Student: The target is an (S)-ureidoglycine aminohydrolase cupin domain-containing protein from Pannonibacter: MALIENGSIGKPQDGGSATQENRSGSATPAFRYATLNTAAMRSAPIRPEWIIEGTPQARLASLSTGTNGWSSTDHWECTAGTFHWHFFWDETVLFLEGEVHITDEAGNTYEGRPGVSMLFPAGTRAVWHVPVYVRKIAFNRRPMPWTVSFLMKVSARLGRLFGRG

The starting design is a 73-residue minibinder: GAEELADLVETLLEEGKKNAALAFAQYLYDRAKQKDPNSPMVKAAHDVMDEIVSKPKVNRKRLLEVLRYVFEN

Predicted starting complex, target first:
């Protein structure tokens, strides 16, 4: 099965640019470095059940992944179409090119255009209408404080499963 | 076991604690992906997250399959 991220289905990547390398082999974790390159993006089809109208073609490149996978930064583009988008993580976007009209569950409409930033809280959903084309950077992160106590209960059980280690 | 964890997720959703249920489903997805990114259970875990966001209930059979995969090897 292909890697599914942010509602788009894509192939697993090992990083689309020559980032993460610390040339000296230092014990300090390397900074993540990436440039935007639309030619490096790969097909990331939108979940078919989310598509309302058209044949939107989405593409994605992973720019970086934070410590332990708690966050990621992605470069994303999409062609004309109308679709649902369900946000599984807190997602901050900065729109770079083109335009999208985003309608929240209350019916409010927002315009994504170059220079606009939006935050989509985890657990929310919207309808996206792309008239022609849109391109953005997305930063995704897990909301942590509420899950800490739950994970502590689960980790006690995992301790027995991981008990050999 | 898996049954008690599935009950917990369903109870969280019945009580309107969607963000807590979603946080648990995020964990299931991350663990499934870490275990084997090509497993059909990765998509199943993604579907659980989608159901939590968009549906009044999760598919219990799917949730149990993911829970067993993640916790029971």
């Amino acid at each position: 099965m292909a890697l599914i991220e942010n509602g788009s289905i894509g192939k697993p990547q090992d990083g689309g640019s020559a980032t993460q390398e610390n040339r000296s082999g230092s014990a300090t974790p390397a900074f993540r470095y990436a440039t935007l390159n639309t030619a490096a993006m790969r097909s990331a089809p939108i979940r078919p059940e989310w598509i309302i109208e058209g044949t939107p073609q989405a593409r994605l490149a992973s720019l970086s992944t934070g410590t332990n996978g708690w966050s990621s930064t992605d470069h994303w583009e999409c062609t004309a179409g109308t679709f649902h988008w369900h946000f599984f993580w807190d997602e901050t976007v900065l729109f770079l090119e083109g335009e999208v009209h985003i309608t929240d569950e209350a019916g409010n409409t927002y315009e994504g255009r170059p220079g606009v930033s939006m935050l989509f809280p985890a657990g929310t959903r919207a309808v996206w209408h792309v008239p022609v084309y849109v391109r953005k950077i997305a930063f995704n992160r897990r909301p942590m404080p509420w899950t800490v106590s739950f994970l502590m209960k689960v980790s006690a059980r995992l301790g027995r499963l991981f008990g050999r280690g | 076991g898996a049954e008690e964890l599935a009950d917990l997720v369903e109870t969280l959703l019945e009580e309107g604690k969607k963000n807590a249920a979603l946080a648990f489903a995020q964990y299931l997805y991350d663990r499934a992906k870490q275990k084997d990114p090509n497993s059909p259970m990765v998509k199943a875990a993604h579907d659980v997250m989608d159901e939590i966001v968009s549906k009044p209930k999760v598919n219990r059979k799917r949730l149990l399959e993911v829970l067993r995969y993640v916790f029971e090897n």

What is the site like?

Tutor: It combines aromatic and charged residues on the target's strands, loops and a helix with a hydrophobic helical stretch near its C-terminus. The binder meets it with helices 2 and 3. All structures and binding effects here are computed, and experiments might show something different.

Student: The first step changes the binder's tyrosine 27 to glutamate and methionine 49 to tryptophan. What happens?

Tutor: Tyr27, in helix 2, rests against target Leu151, and Met49, in helix 3, against target Phe88 and Trp89. Predicted binding is weaker, and the variant cannot be placed reliably. A charge beside leucine or an oversized ring could be responsible, but the two effects are not separated.

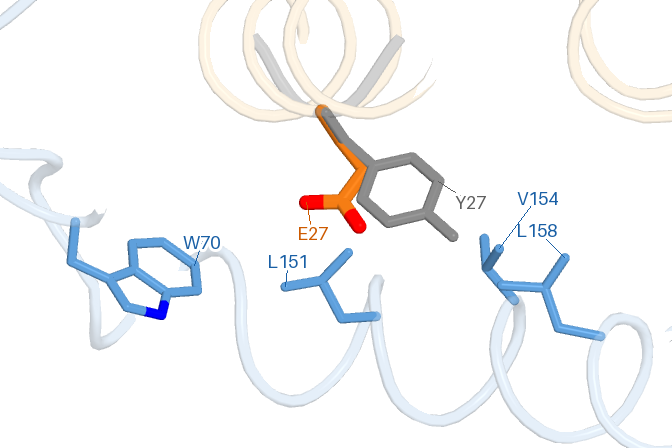
Tyrosine 27 to glutamate near target Leu151 and Val154, with the old side chain gray, the new one orange and target residues blue. Dashes in these pictures mark polar contacts in a single prediction; some don't hold up in repeat predictions, and the text doesn't count them.

Student: What about asparagine 38 to aspartate?

Tutor: Asn38 sits in a binder loop with no lasting target contact. Predicted binding is about the same, as might be expected away from the interface, though the variant's placement is uncertain. The starting design remains the running best.

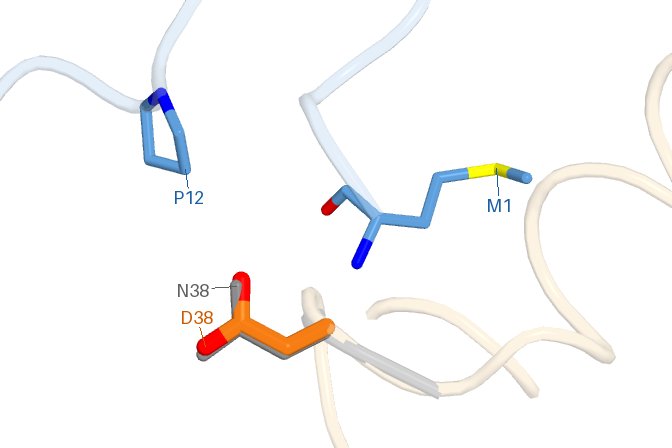
Asparagine 38 to aspartate, with target Met1 and Pro12.

Student: And asparagine 38 to methionine, with aspartate 50 to serine?

Tutor: Unlike Asn38, Asp50 in helix 3 is heavily engaged. It forms a salt bridge with target Arg47, hydrogen bonds to target Trp50 and His86, and touches target Phe88. The pair is predicted to weaken binding, and no dependable arrangement emerges. Serine, short and uncharged, probably cannot sustain that network, though the methionine may also matter.

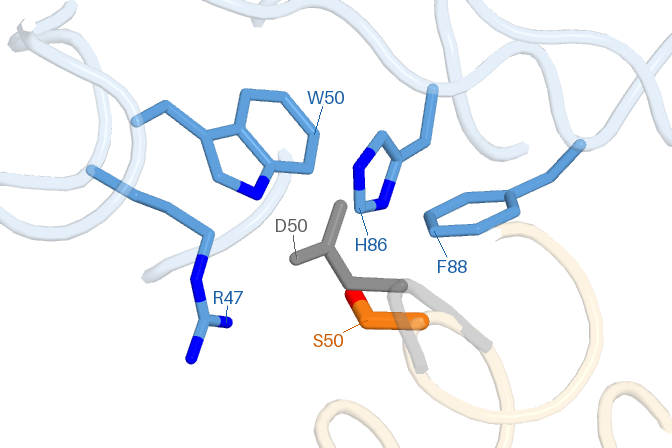
Aspartate 50 to serine, with target Arg47, Trp50, His86 and Phe88.

Student: How do methionine 49 to leucine and valine 53 to phenylalanine fare?

Tutor: Met49 meets target Phe88 and Trp89, while Val53, a turn along helix 3, nestles against target His86, Phe88 and Gly123. Predicted binding is weaker, with the new contacts unresolved. Phenylalanine may crowd the target's strands, or branched leucine may fit less well than flexible methionine.

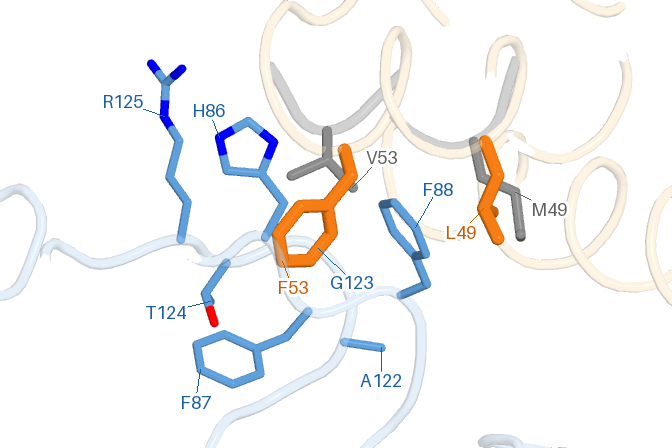
Valine 53 to phenylalanine and methionine 49 to leucine, with target His86, Phe88 and Gly123.

Student: What does lysine 43 to glutamate do?

Tutor: Lys43, in helix 3, only grazes target Met1. Predicted binding is essentially unchanged, so the mutation is not kept. Glu43 forms a salt bridge with target Arg47, but the binder shifts: its Asp50 loses the bridge to that arginine, and its Ala20 leaves target Trp146. One charge pair seems simply to replace another.

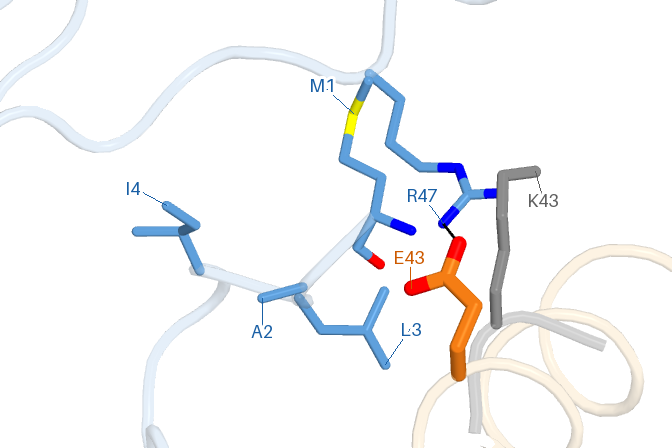
Lysine 43 to glutamate, with target Met1 and Arg47.

Student: And aspartate 50 to leucine?

Tutor: This removes the carboxylate that engages target Arg47, Trp50 and His86. It is predicted to weaken binding, leaving no trustworthy placement. Leucine has a similar shape but no charge or hydrogen-bonding group, which suggests that polar chemistry matters at this spot.

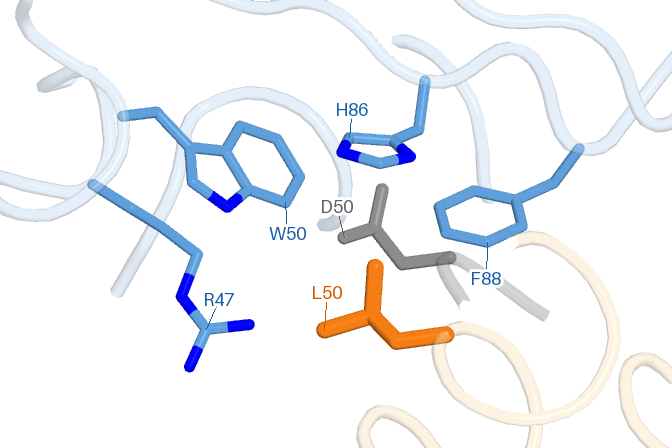
Aspartate 50 to leucine, with target Arg47, Trp50 and His86.

Student: What comes of leucine 22 to phenylalanine?

Tutor: Leu22, in helix 2, lies against target Phe88 and Ala122. With phenylalanine, predicted binding is weaker. Its contacts are uncertain, but a larger, rigid ring plausibly fits poorly in the space that leucine fills.

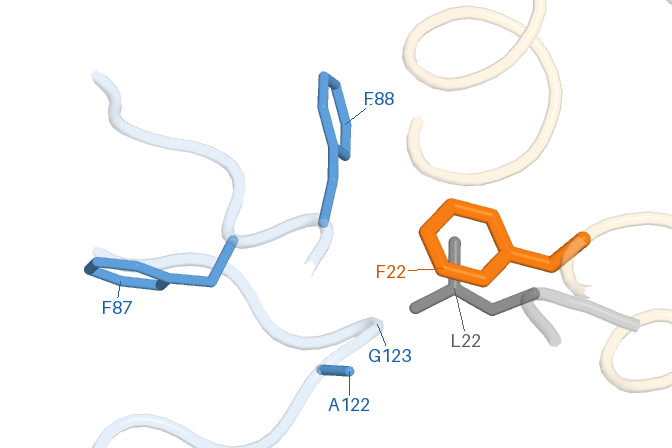
Leucine 22 to phenylalanine, with target Phe88 and Ala122.

Student: What about serine 54 to alanine?

Tutor: Ser54, in helix 3, hydrogen bonds through its backbone to target Arg125. Predicted binding stays about level, and serine is retained. Alanine could offer the same backbone bond, although the modelled complex is too uncertain to confirm it.

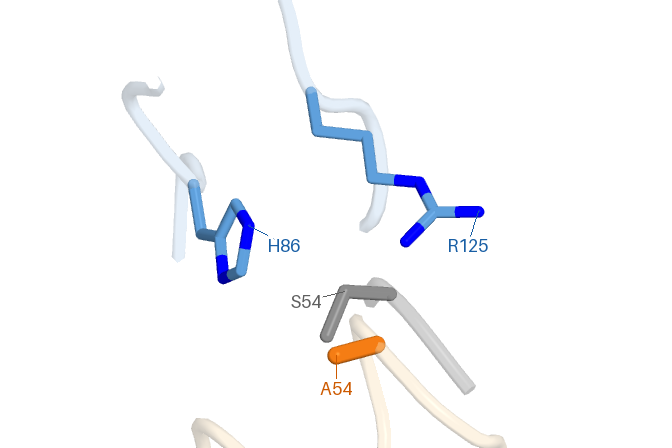
Serine 54 to alanine, with target His86 and Arg125.

Student: Suppose histidine 46 to phenylalanine comes with aspartate 50 to leucine?

Tutor: His46, in helix 3, hydrogen bonds to target Arg47 and leans on it and target Phe88, next to Asp50 and its polar network. Predicted binding is weaker, with no clear bound arrangement. Leu50 is already unfavorable alone, so this says little about phenylalanine.

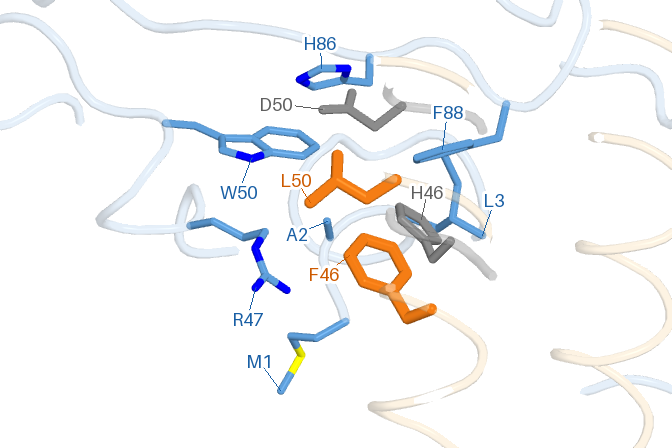
Aspartate 50 to leucine and histidine 46 to phenylalanine, with target Arg47, Trp50, His86 and Phe88.

Student: And glycine 1 to leucine, with phenylalanine 71 to tryptophan?

Tutor: Neither Gly1, at the binder's tip, nor Phe71, in helix 4, consistently touches the target. There is little change in predicted binding, and the placement is doubtful. Nothing suggests that the added bulk finds a partner, and neither mutation is kept.

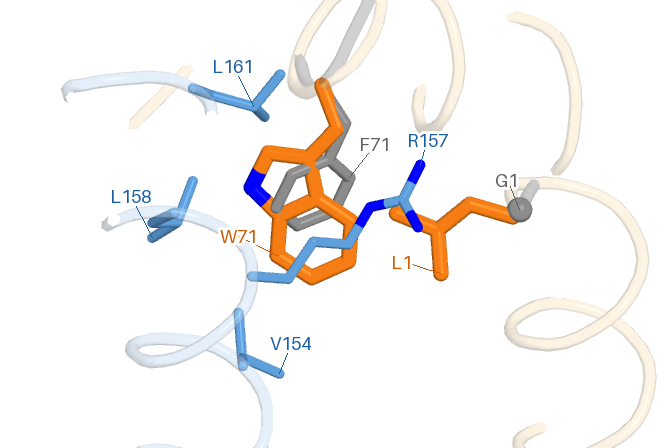
Phenylalanine 71 to tryptophan and glycine 1 to leucine, with target Val154, Arg157, Leu158 and Leu161.

Student: How does serine 54 to tyrosine fare?

Tutor: Ser54 supplies that backbone bond to target Arg125. Tyrosine is predicted to weaken binding, and its contacts cannot be assigned. Since alanine is tolerated, the ring's bulk is a likelier cause than the loss of serine's hydroxyl. The running best is still the starting design.

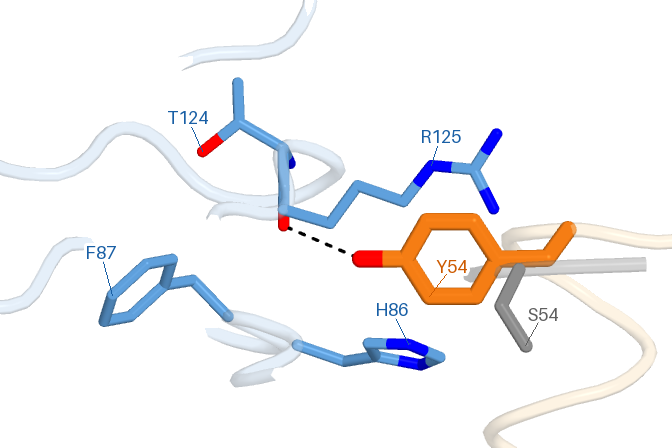
Serine 54 to tyrosine, with target His86, Thr124 and Arg125.

Student: The next step pairs lysine 43 to glutamate with histidine 46 to tryptophan. What happens?

Tutor: Lys43 brushes target Met1, and His46 engages target Arg47 and Phe88. Predicted binding is stronger, making this the running best. Trp46 lies against target Arg47, Phe88 and now Trp50, while Glu43 takes over the salt bridge to that arginine from binder Asp50. That aspartate also no longer sits close to the like charge of target Glu49, and binder Lys18 reaches target Gly123. Glu43 alone makes little difference, so the broad tryptophan ring probably drives the gain, perhaps with the glutamate's help.

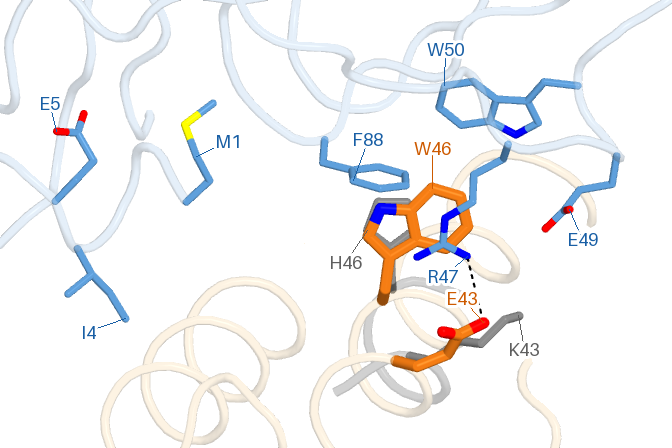
Histidine 46 to tryptophan and lysine 43 to glutamate, with target Arg47, Trp50 and Phe88.

Student: What does glutamine 26 to valine do on that background?

Tutor: Gln26, in helix 2, hydrogen bonds to the backbone of target Phe88 and touches target Trp89. The mutation is predicted to strengthen binding and is carried forward. Val26 fits against target Phe88, Trp89 and Arg142. Compact nonpolar contact appears to be worth more here than a hydrogen bond from a flexible side chain that must shed water to make it.

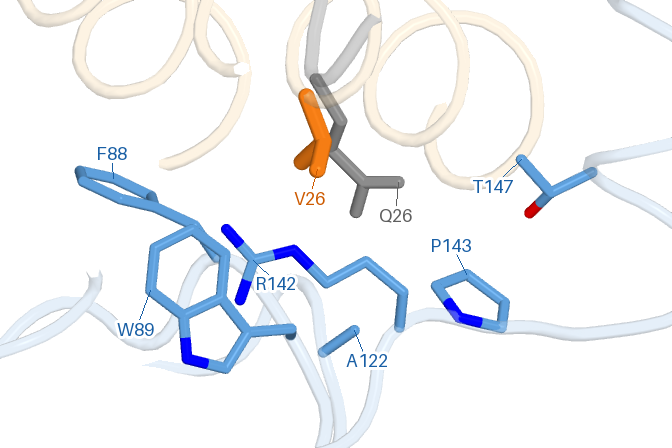
Glutamine 26 to valine, with target Phe88, Trp89 and Arg142.

Student: And asparagine 38 to aspartate, with aspartate 47 to tyrosine?

Tutor: In the running best, neither the loop's Asn38 nor helix 3's Asp47 holds a steady target contact. Predicted binding is stronger, and both mutations are kept. Asp38 stays unengaged, while Tyr47 hydrogen bonds to target Glu49. Tyrosine is the likelier contributor, since it replaces a negative charge with a donor that reaches the glutamate, and Asp38 alone is neutral in the starting design. Tyr47 is not tried alone, however.

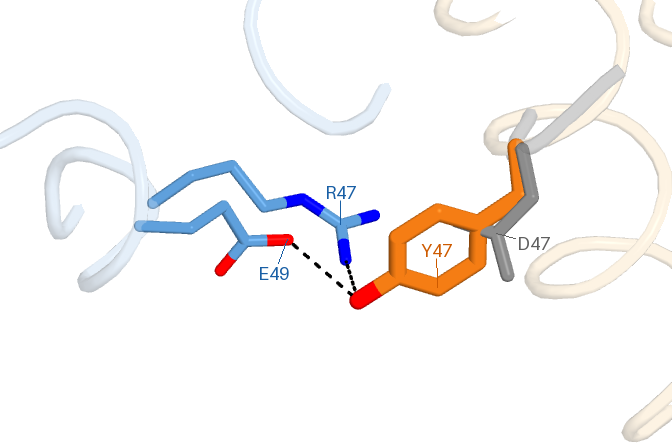
Aspartate 47 to tyrosine, with target Arg47 and Glu49.

Student: What about aspartate 30 to asparagine?

Tutor: Asp30, in helix 2, forms a salt bridge with target Arg142. Predicted binding is much the same, so the running best keeps aspartate. Asn30 touches target Trp70 instead, and the binder shifts. Its Leu8 gains target Ser155 and its Val26 gains target Pro143, while its Phe24 loses target Leu151. The new contacts may offset the missing bridge.

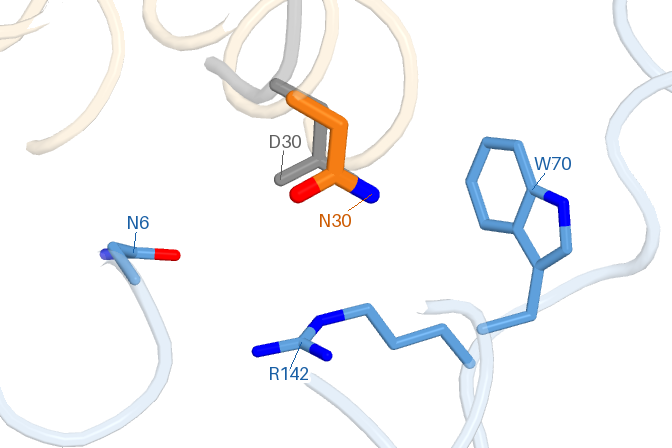
Aspartate 30 to asparagine, with target Trp70 and Arg142.

Student: How do glutamate 4 to tyrosine and tryptophan 46 to glutamate fare?

Tutor: Glu4, in helix 1, rests on target Leu158, and Trp46 on target Arg47, Trp50 and Phe88. Predicted binding is far weaker. Tyr4 meets target Leu161, but Glu46 only skims target Arg47 and Phe88. The binder moves, separating its Glu43 from target Arg47 and its Ala23 from target Pro143, while its Phe24 trades target Leu151 for Phe150 and Val154. Losing the large ring is the likely main cost, though Tyr4 may share the blame.

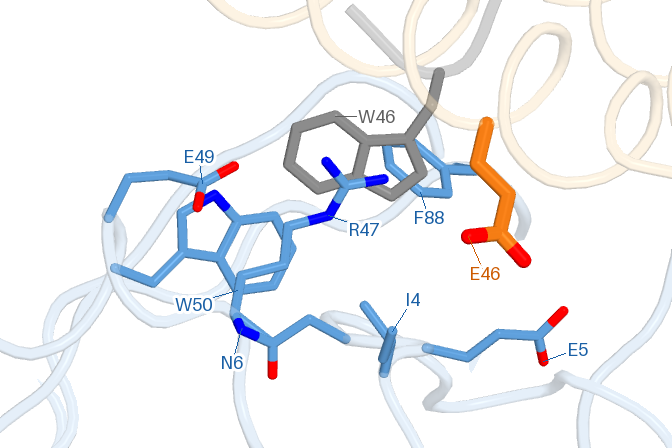
Tryptophan 46 to glutamate, with target Arg47, Glu49, Trp50 and Phe88.

Student: What follows from valine 26 to glutamine and tyrosine 47 to aspartate?

Tutor: Val26 contacts target Phe88, Trp89 and Arg142, and Tyr47 bonds to target Glu49. Reverting both is predicted to weaken binding greatly. Gln26 regains its bond to the backbone of target Phe88, and Asp47 pairs with target Arg47, but binder Ala23 loses target Pro143. These polar links apparently cannot replace what valine and tyrosine provide together.

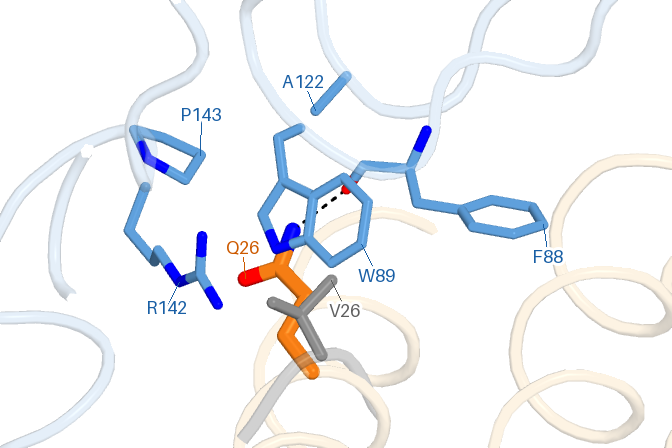
Valine 26 to glutamine, with target Phe88, Trp89, Arg142 and Pro143.

Student: And aspartate 30 to serine, with aspartate 50 to leucine?

Tutor: Asp30 pairs with target Arg142, while Asp50 now hydrogen bonds to target His86 and touches target Phe88. Predicted binding is far weaker, and the binder has no reliable placement. Earlier steps point toward Leu50, suggesting that Asp50 matters even without its salt bridge, but serine at position 30 is not tested separately.

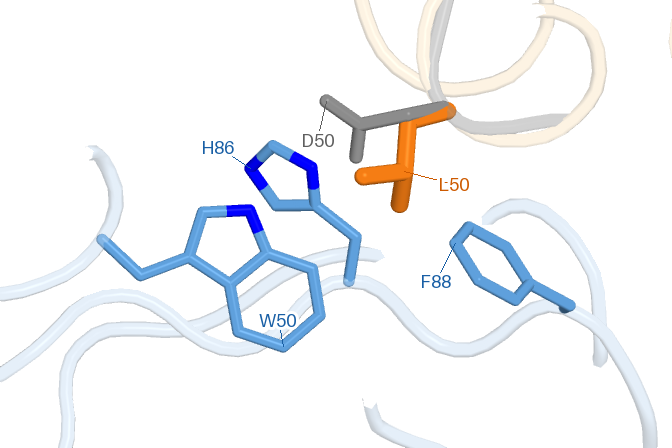
Aspartate 50 to leucine, with target Trp50, His86 and Phe88.

Student: Which design comes out best overall?

Tutor: It carries glutamine 26 to valine, asparagine 38 to aspartate, lysine 43 to glutamate, histidine 46 to tryptophan and aspartate 47 to tyrosine. Its predicted binding is far stronger than the starting design's, and its interface is modelled with confidence.

Its sequence is: GAEELADLVETLLEEGKKNAALAFAVYLYDRAKQKDPDSPMVEAAWYVMDEIVSKPKVNRKRLLEVLRYVFEN

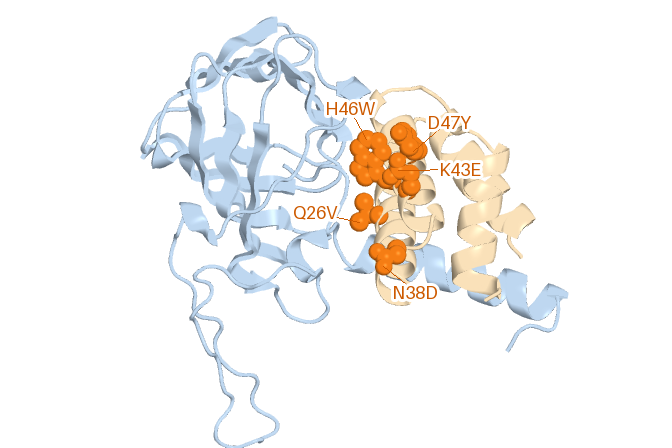
The whole final complex, with the target pale blue, the binder pale orange and side chains that differ from the start as orange spheres.

Student: So what does this target want from a binder?

Tutor: The predictions favor a closely fitted hydrophobic surface around target Phe88 and Trp89. On the binder, that means aliphatic Leu22, compact Val26 and Val53, flexible Met49, and a broad aromatic ring at position 46 that also reaches target Arg47 and Trp50. Binder Leu5, Leu8, Phe24 and Tyr27 cover the target's hydrophobic helix, though none is tested alone.

Around that core, they favor matched polar partners: Asp50 for target His86, a hydrogen-bond donor such as Tyr47 for target Glu49, and Glu43, alongside Trp46, for target Arg47. The charge at binder position 30 seems replaceable, and position 54 does best small.

They argue against leucine at binder position 50 and large rings at 22 or 54. Less certainly, because these mutations come in pairs, they also discourage large rings at 49 or 53 and glutamate at 27 or 46.